# Binder edits against a Streptosporangium winged helix-turn-helix protein

The target was a winged helix-turn-helix domain-containing protein from Streptosporangium.

Target sequence: MRRTKQMVEKTGQPAYLQIVDELRGQIRTGSLTPGTALPSIAQLGERFDVSASVVKAAISVLRTEGLVIGQQGKGVFVRQPPAEAPRPETPDVNAEILDQLAQTRQSVKELGDRLAALEAAVFAEPK

Starting binder sequence: SKERQEAEFKEMLDDFKIHYRQGLLTPEKARILMAEYLEGDRENGEPIDWEIFDELVLKFYRDIQ

Here is the predicted structure of the unmutated complex.
């Protein structure tokens, strides 16, 4: 029997959104401190008893909300809120993080442009 | 592995189709989430095989069209 996954479905809410709610709460309370890494995908999958794809979907929601940012080869980090400009008084570590943020944003933009072209091509097809 | 990566992405898209049918996800939000998901894979050192991933994405859009 193949199964795509078992939803955590007492409520009908998708499992990845339940994980988003939990991690968002930890970010808001400061249990996950800005500038620190999230637990790994494997650690989160074990903690929540879900597959890696569910964890990755949850992280993608947090990225879309602006709560986390990826650093290539270094993992996913809790982002400083943009309501206040990056704190320039912090030294070279923040400069490296900001460079990785810029690289990540460019990569996501390129991916999004590619996906938008595919979406447009399909949605322009007659039914 | 590429097979693991493909299976995980397909699983996510299957969930996105369910949530789209429930009115919980728009195509615009799905696109943003796919882009962030694929970037996450690249950040973890898993390059994107566009021959496979374009086909999965096209199928997803056709299934929700």
């Amino acid at each position: 029997m193949r199964r795509t996954k078992q939803m955590v479905e007492k409520t009908g809410q998708p499992a990845y959104l339940q994980i988003v709610d939990e991690l968002r709460g930890q970010i808001r309370t400061g249990s996950l401190t800005p500038g620190t890494a999230l637990p790994s995908i494997a650690q989160l999958g074990e903690r929540f008893d879900v597959s890696a794809s569910v964890v990755k979907a949850a992280i993608s929601v947090l990225r879309t909300e602006g709560l986390v940012i990826g650093q290539q080869g270094k993992g996913v980090f809790v982002r400083q809120p943009p309501a206040e400009a990056p704190r320039p008084e912090t030294p070279d570590v923040n400069a490296e993080i900001l460079d990785q943020l810029a690289q990540t944003r460019q990569s996501v933009k390129e991916l999004g442009d590619r996906l938008a072209a595919l979406e447009a091509a399909v949605f322009a097809e007659p039914k | 592995s590429k097979e693991r990566q493909e299976a995980e992405f397909k699983e996510m898209l299957d969930d996105f189709k369910i949530h789209y049918r429930q009115g919980l996800l728009t195509p615009e939000k799905a696109r943003i989430l796919m882009a962030e998901y694929l970037e996450g894979d690249r950040e973890n050192g898993e390059p994107i095989d566009w021959e496979i991933f374009d086909e999965l994405v096209l199928k997803f859009y056709r299934d929700i069209q």

All structures and effects on binding were computed, and none was tested by experiment.

## The binder's second and third helices

The E39D/D54A variant's predicted grip on the target was far looser than the starting design's. Binder E39, in helix 2, had rested against target S107 and V108, while D54, in helix 3, had formed a salt bridge with target R114 and touched L118. Aspartate shortened the first side chain and alanine removed the second's charge. Either could have mattered, but the variant could not be placed reliably on the target.

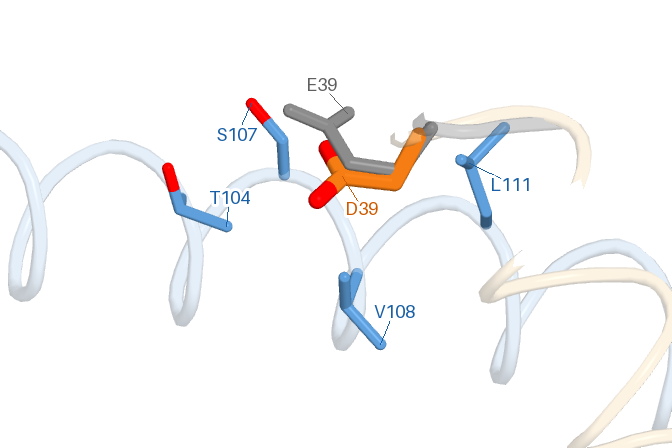
E39D overlaid on the earlier pose, with the old side chain gray, the new one orange and target T104, S107, V108 and L111 blue. Dashes in these pictures mark polar contacts in a single prediction; a bond that most other predictions lack is treated as absent in the text.

Variant L24I/L38R led to a large loss of predicted affinity. Binder L24, in a loop, and L38, in helix 2, had only grazed target P14 and L111, respectively, so the contacts explained little. Arginine may have been poorly tolerated in nonpolar surroundings.

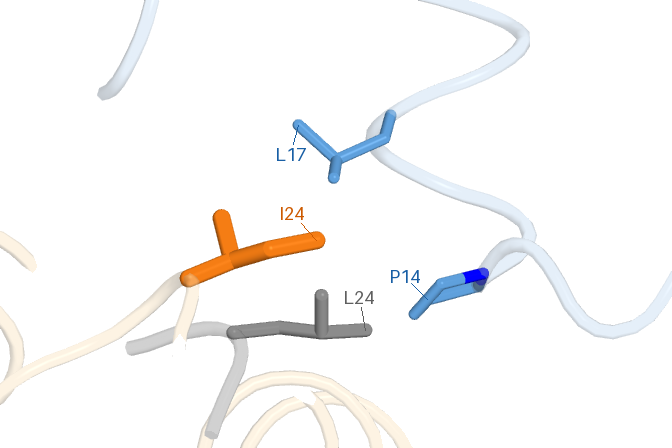
L24I beside target P14 and L17.

With L24I and Y61Q in place, the binder was predicted to fall far short of the starting design. Binder Y61, in helix 3, had lain against target L118, E119 and V122. No dependable complex emerged, but losing an aromatic ring from this largely nonpolar patch was a plausible cause, although L24I could also have contributed.

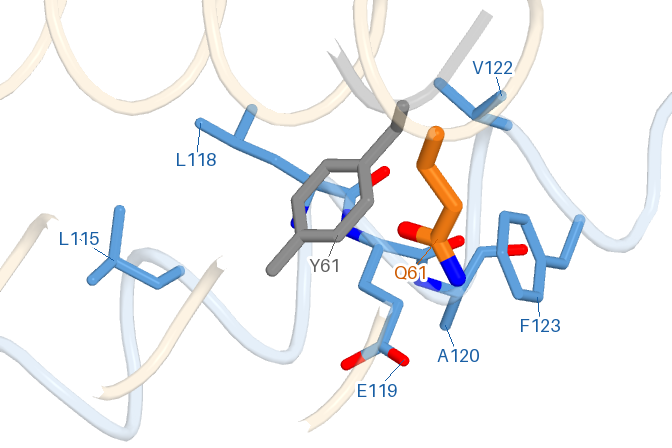
Y61Q overlaid on the earlier pose, near target L118, E119 and V122.

Binding was computed for the E36F/R62Q variant, and the result was a large loss. Binder E36, in helix 2, had contacted target S60 and V108, while R62, in helix 3, had touched target V122 and paired with E125. The new arrangement was uncertain. Phenylalanine may have been too bulky, and glutamine could not preserve the salt bridge.

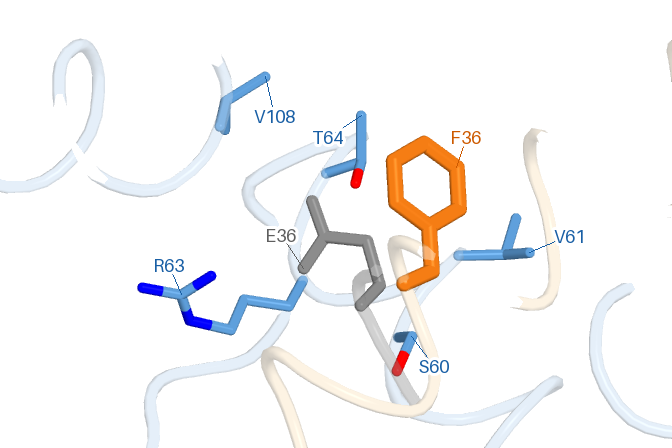
E36F among target S60, R63, T64 and V108.

The R31E/E39S variant lost much of its predicted affinity. Binder R31, in helix 2, had lain across target L115 and A116 and formed a salt bridge with E119. Reversing its charge probably brought repulsion, while serine at binder position 39 offered less surface to target V108. Neither idea could be checked against a reliable structure.

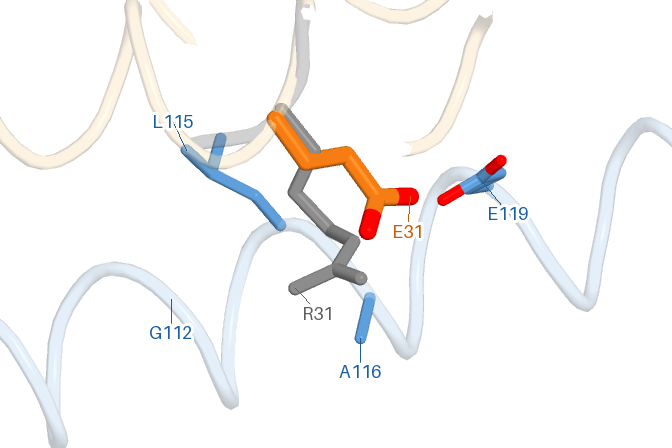
R31E overlaid on the earlier pose, near target L115, A116 and E119.

The binder was changed by E36R and R62N, and severe impairment of modelled binding followed. Its position on the target was unresolved. Arginine at binder position 36 may have been repelled by nearby target R63, and asparagine at 62 lacked the charge that had complemented target E125.

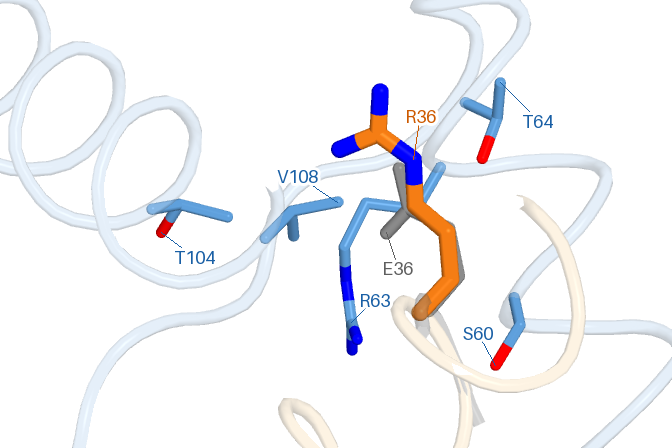
E36R near target S60, R63 and V108.

The A35F/E43L variant's predicted hold was much looser than the starting design's. In binder helix 2, A35 had sat against target L111, while E43 had formed a salt bridge with target R63 and a hydrogen bond to T104. No convincing fit was found. The ring may have crowded target L111, and leucine could make neither polar interaction.

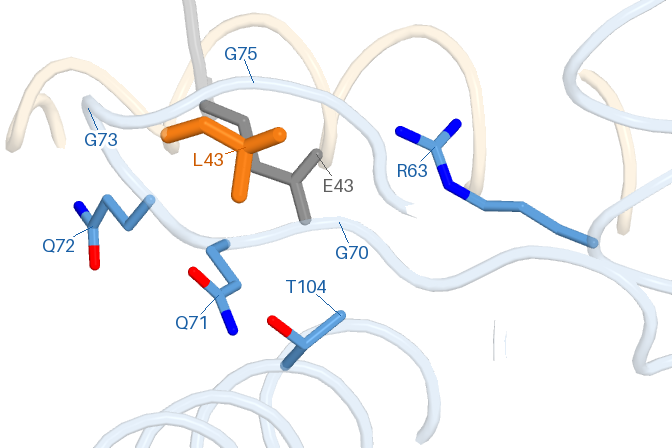
E43L overlaid on the earlier pose, near target R63, Q72 and T104.

## The first helix and its neighbours at the interface

Variant D15Q/E36I brought a large gain in predicted affinity and became the best design so far, with both edits carried forward. In binder helix 1, D15 had only brushed target V54, whereas Q15 hydrogen-bonded to the backbone of target A15 and lay against Y16. Binder I36 kept the contacts with target S60 and V108 and added R63, suggesting that a compact nonpolar side chain suited the site.

Elsewhere, binder F16 met target Y16, binder H19 met target L17, and binder Q22 hydrogen-bonded to the backbone of target G12. Neither edit could be credited alone.

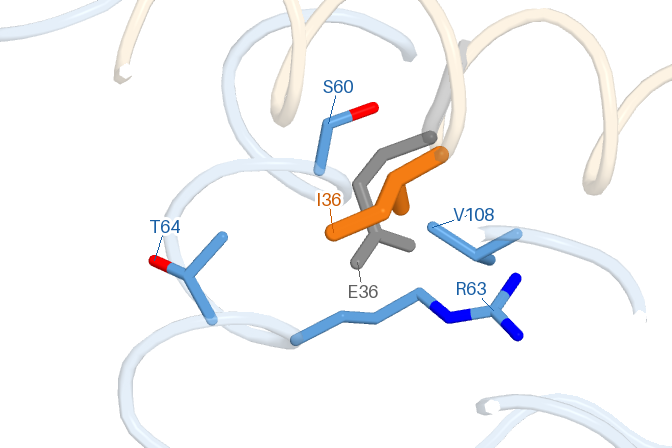
E36I among target S60, R63, T64 and V108.

With E11Q and E43Q in place, the modelled binder greatly underperformed the best design so far. Binder E11 had hydrogen-bonded to target S51 and S53, but Q11 kept only the bond to S51. Binder E43 had paired with target R63, touched G70 and Q72, and bonded backbone to backbone with G73; Q43 instead hydrogen-bonded to target T104. Hydrogen bonds from binder Y37 to target S60 and from binder E39 to target S107 also disappeared, suggesting that helix 2 had shifted.

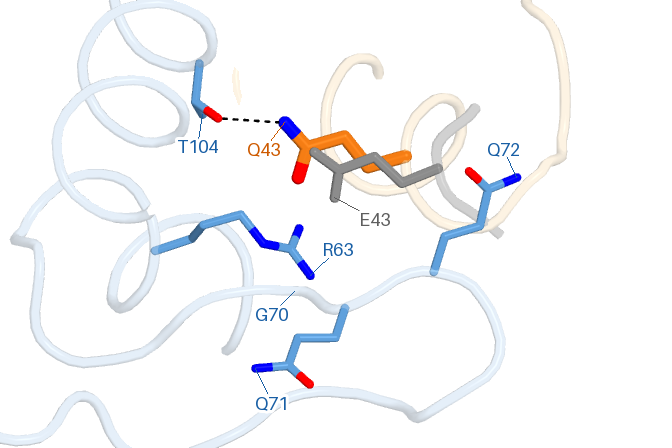
E43Q near target R63, G70, Q72 and T104.

When binding was estimated for M12E/E39Q, the result was a large loss relative to the best design so far. Binder M12 had lightly touched target S53 and A57, while binder E39 had hydrogen-bonded to target S107 and contacted V108. The complex was poorly defined. A charge in place of methionine may have disturbed the binder's packing, or the acid at 39 may have been needed near target R63.

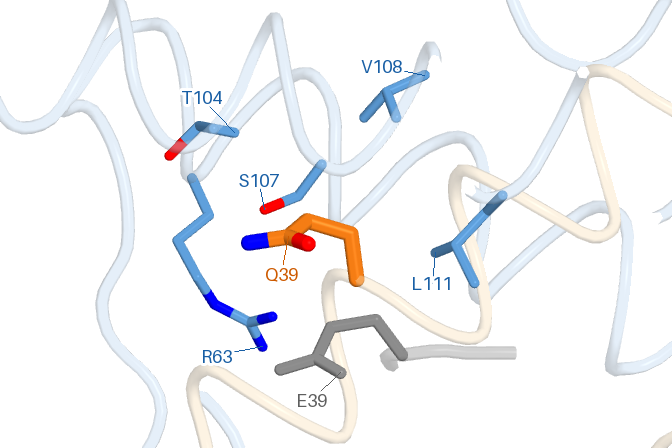
E39Q near target R63, S107 and V108.

The E8I/I48V variant lost predicted affinity heavily. Binder E8 had touched target S53 and formed a salt bridge with K56, and binder loop residue I48 had leaned on target L111. No trustworthy placement remained, perhaps because isoleucine could not pair with the lysine or because valine had less reach.

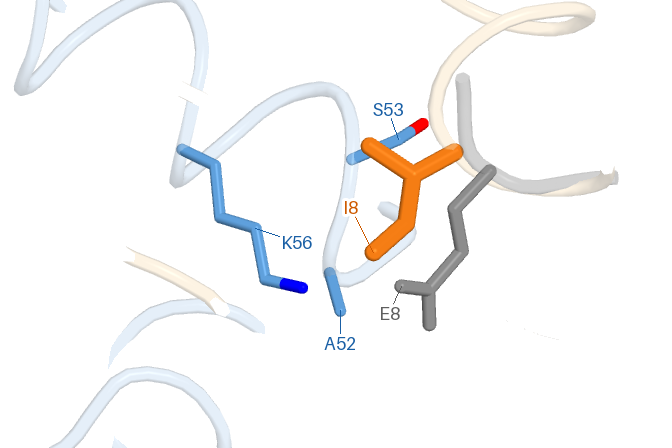
E8I overlaid on the earlier pose, near target A52, S53 and K56.

## Charged patches and the rim of the interface

The binder was altered by D54E and Y61R, and predicted binding was sharply impaired. Binder D54 had paired with target R114, and binder Y61 had covered target L118, E119 and V122. The new contacts were uncertain. Glutamate kept the charge but may have been too long, while arginine, despite the nearby target E119, may have been a poor substitute for the ring.

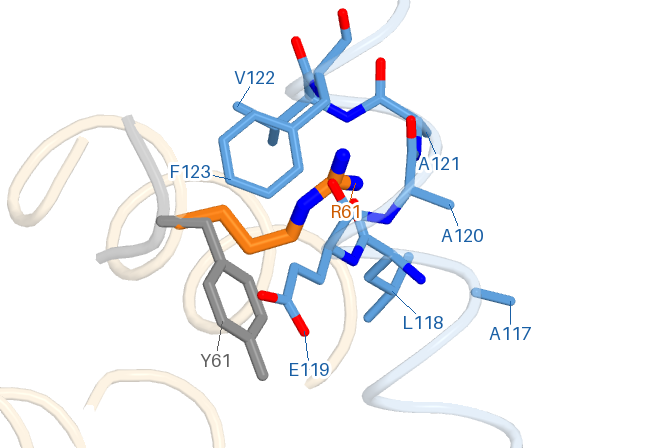
Y61R overlaid on the earlier pose, near target L118, E119 and V122.

The E43M/N44R variant's predicted grip was tighter than before, making it the best design so far, and both edits were retained. Binder M43 gave up the salt bridge to target R63 and the backbone bond to G73, and lay along target G70, Q71 and Q72. Binder N44 had lacked a steady partner, whereas R44 reached target I41 and K56, despite sharing the lysine's charge. Added packing may have outweighed the electrostatic costs, although the edits were not separated.

Binder H19 moved from target L17 to Y16, binder L24 settled against target P14, and binder I36 gained a backbone hydrogen bond with target R63. Packing was lost between binder Q15 and target Y16, and between binder R31 and target G112.

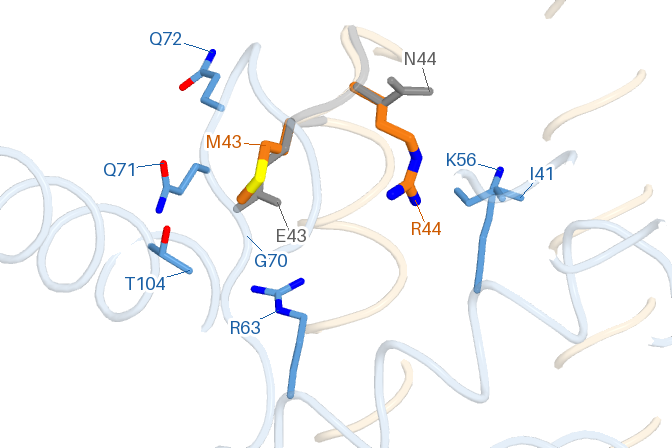
E43M and N44R near target I41, K56, G70, Q71 and Q72.

Variant H19F/Q22L gave a steep fall in predicted affinity. Binder H19 had rested on target P14 and Y16 and hydrogen-bonded to the latter, while binder Q22 had by then only skimmed target G12. The model offered no clear binding geometry. Phenylalanine kept a ring but could not supply the hydrogen bond, which may have contributed.

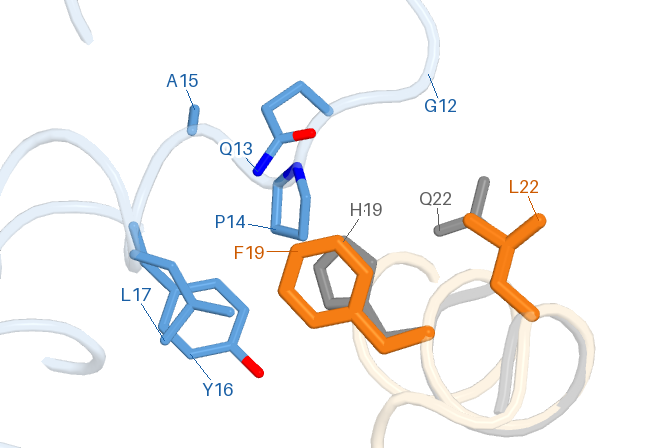
H19F and Q22L overlaid on the earlier pose, near target G12, P14 and Y16.

With I18E and P47N in place, the binder was predicted roughly to match the best design so far, and the edits were not kept. Neither position, in helix 1 and a loop respectively, contacted the target steadily before or after. Binder E11, F16 and M34 gained packing against target S53, A57 and L115, respectively, while binder I48 lost target L111, apparently with little net effect.

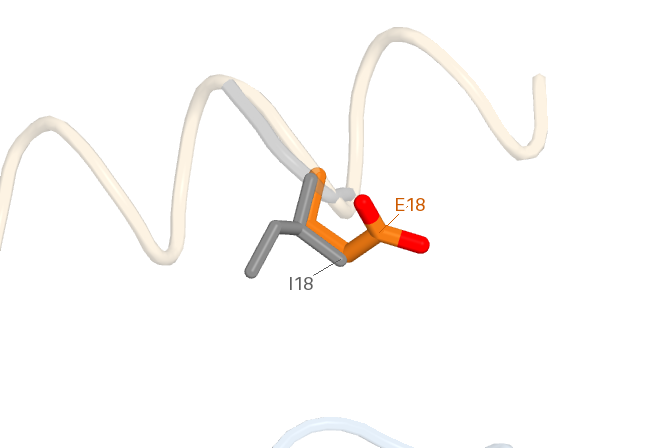
I18E, with no target residue close enough to be drawn.

Binding was modelled for D41E/R62K, and the result was a large loss against the best design so far. Binder D41, in helix 2, had formed a salt bridge with target K56, and binder R62 had paired with target E125 while touching V122. Both charges were conserved, yet no reliable complex was obtained, suggesting that length or shape mattered at one or both sites.

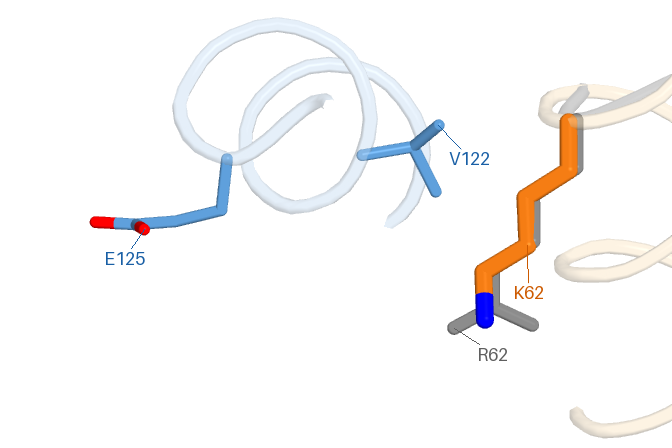
R62K beside target V122 and E125.

The I32E/D41E variant lost a great deal of predicted affinity. Binder I32, in helix 2, had made only glancing contact with target T64, and the variant's placement was uncertain. The recurrence of D41E suggested that the bridge to target K56 favored the shorter acid, although the new charge at binder position 32 could also have been responsible.

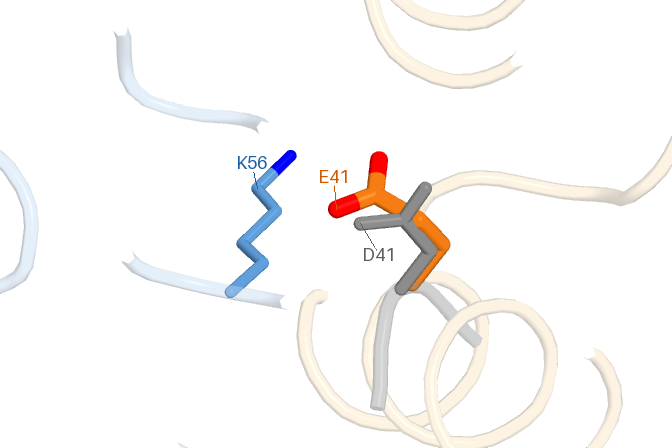
D41E overlaid on the earlier pose, beside target K56.

## The interface as a whole

The best design overall carried D15Q, E36I, E43M and N44R. Its interface was modelled with confidence, and it was predicted to bind far better than the starting design.

Final binder sequence: SKERQEAEFKEMLDQFKIHYRQGLLTPEKARILMAIYLEGDRMRGEPIDWEIFDELVLKFYRDIQ

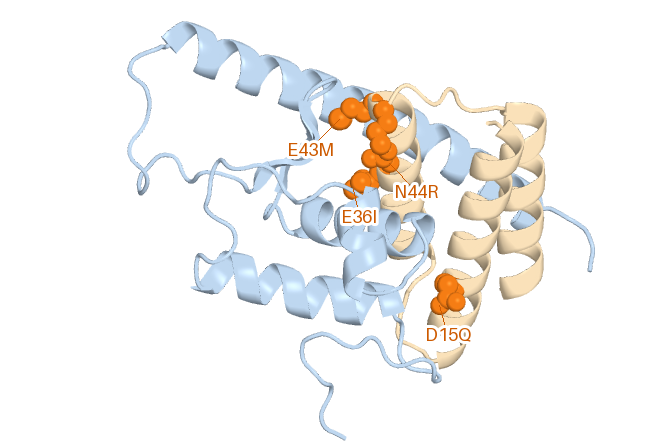
The final complex, with the target pale blue, the binder pale orange and the side chains that differ from the start as orange spheres.

Because edits came in pairs, preferences at single positions remained inferences. The predictions favored nonpolar cover for target L111, L115, L118 and V122, supplied by a small binder A35 and the larger I48, W50, V57, L58 and aromatic Y61. Around this, they favored acids at binder 8 and 41 facing target K56, glutamate at binder 39 near target R63, aspartate at binder 54 facing target R114, and arginines at binder 31 and 62 near target E119 and E125. In helix 1, binder E11 supplied hydrogen bonds to target S51 and S53, and binder H19 a hydrogen-bonding ring against target Y16.

The predicted gains came from neutral glutamine at binder 15 together with branched, nonpolar isoleucine at 36, and from flexible methionine at 43 together with long arginine at 44. The predictions disfavored variants that replaced the ring at binder 61, enlarged 35, put charges at the nonpolar positions 12, 32 or 38, or altered the salt-bridging residues at 8, 41, 54 and 62, even where the charge was preserved.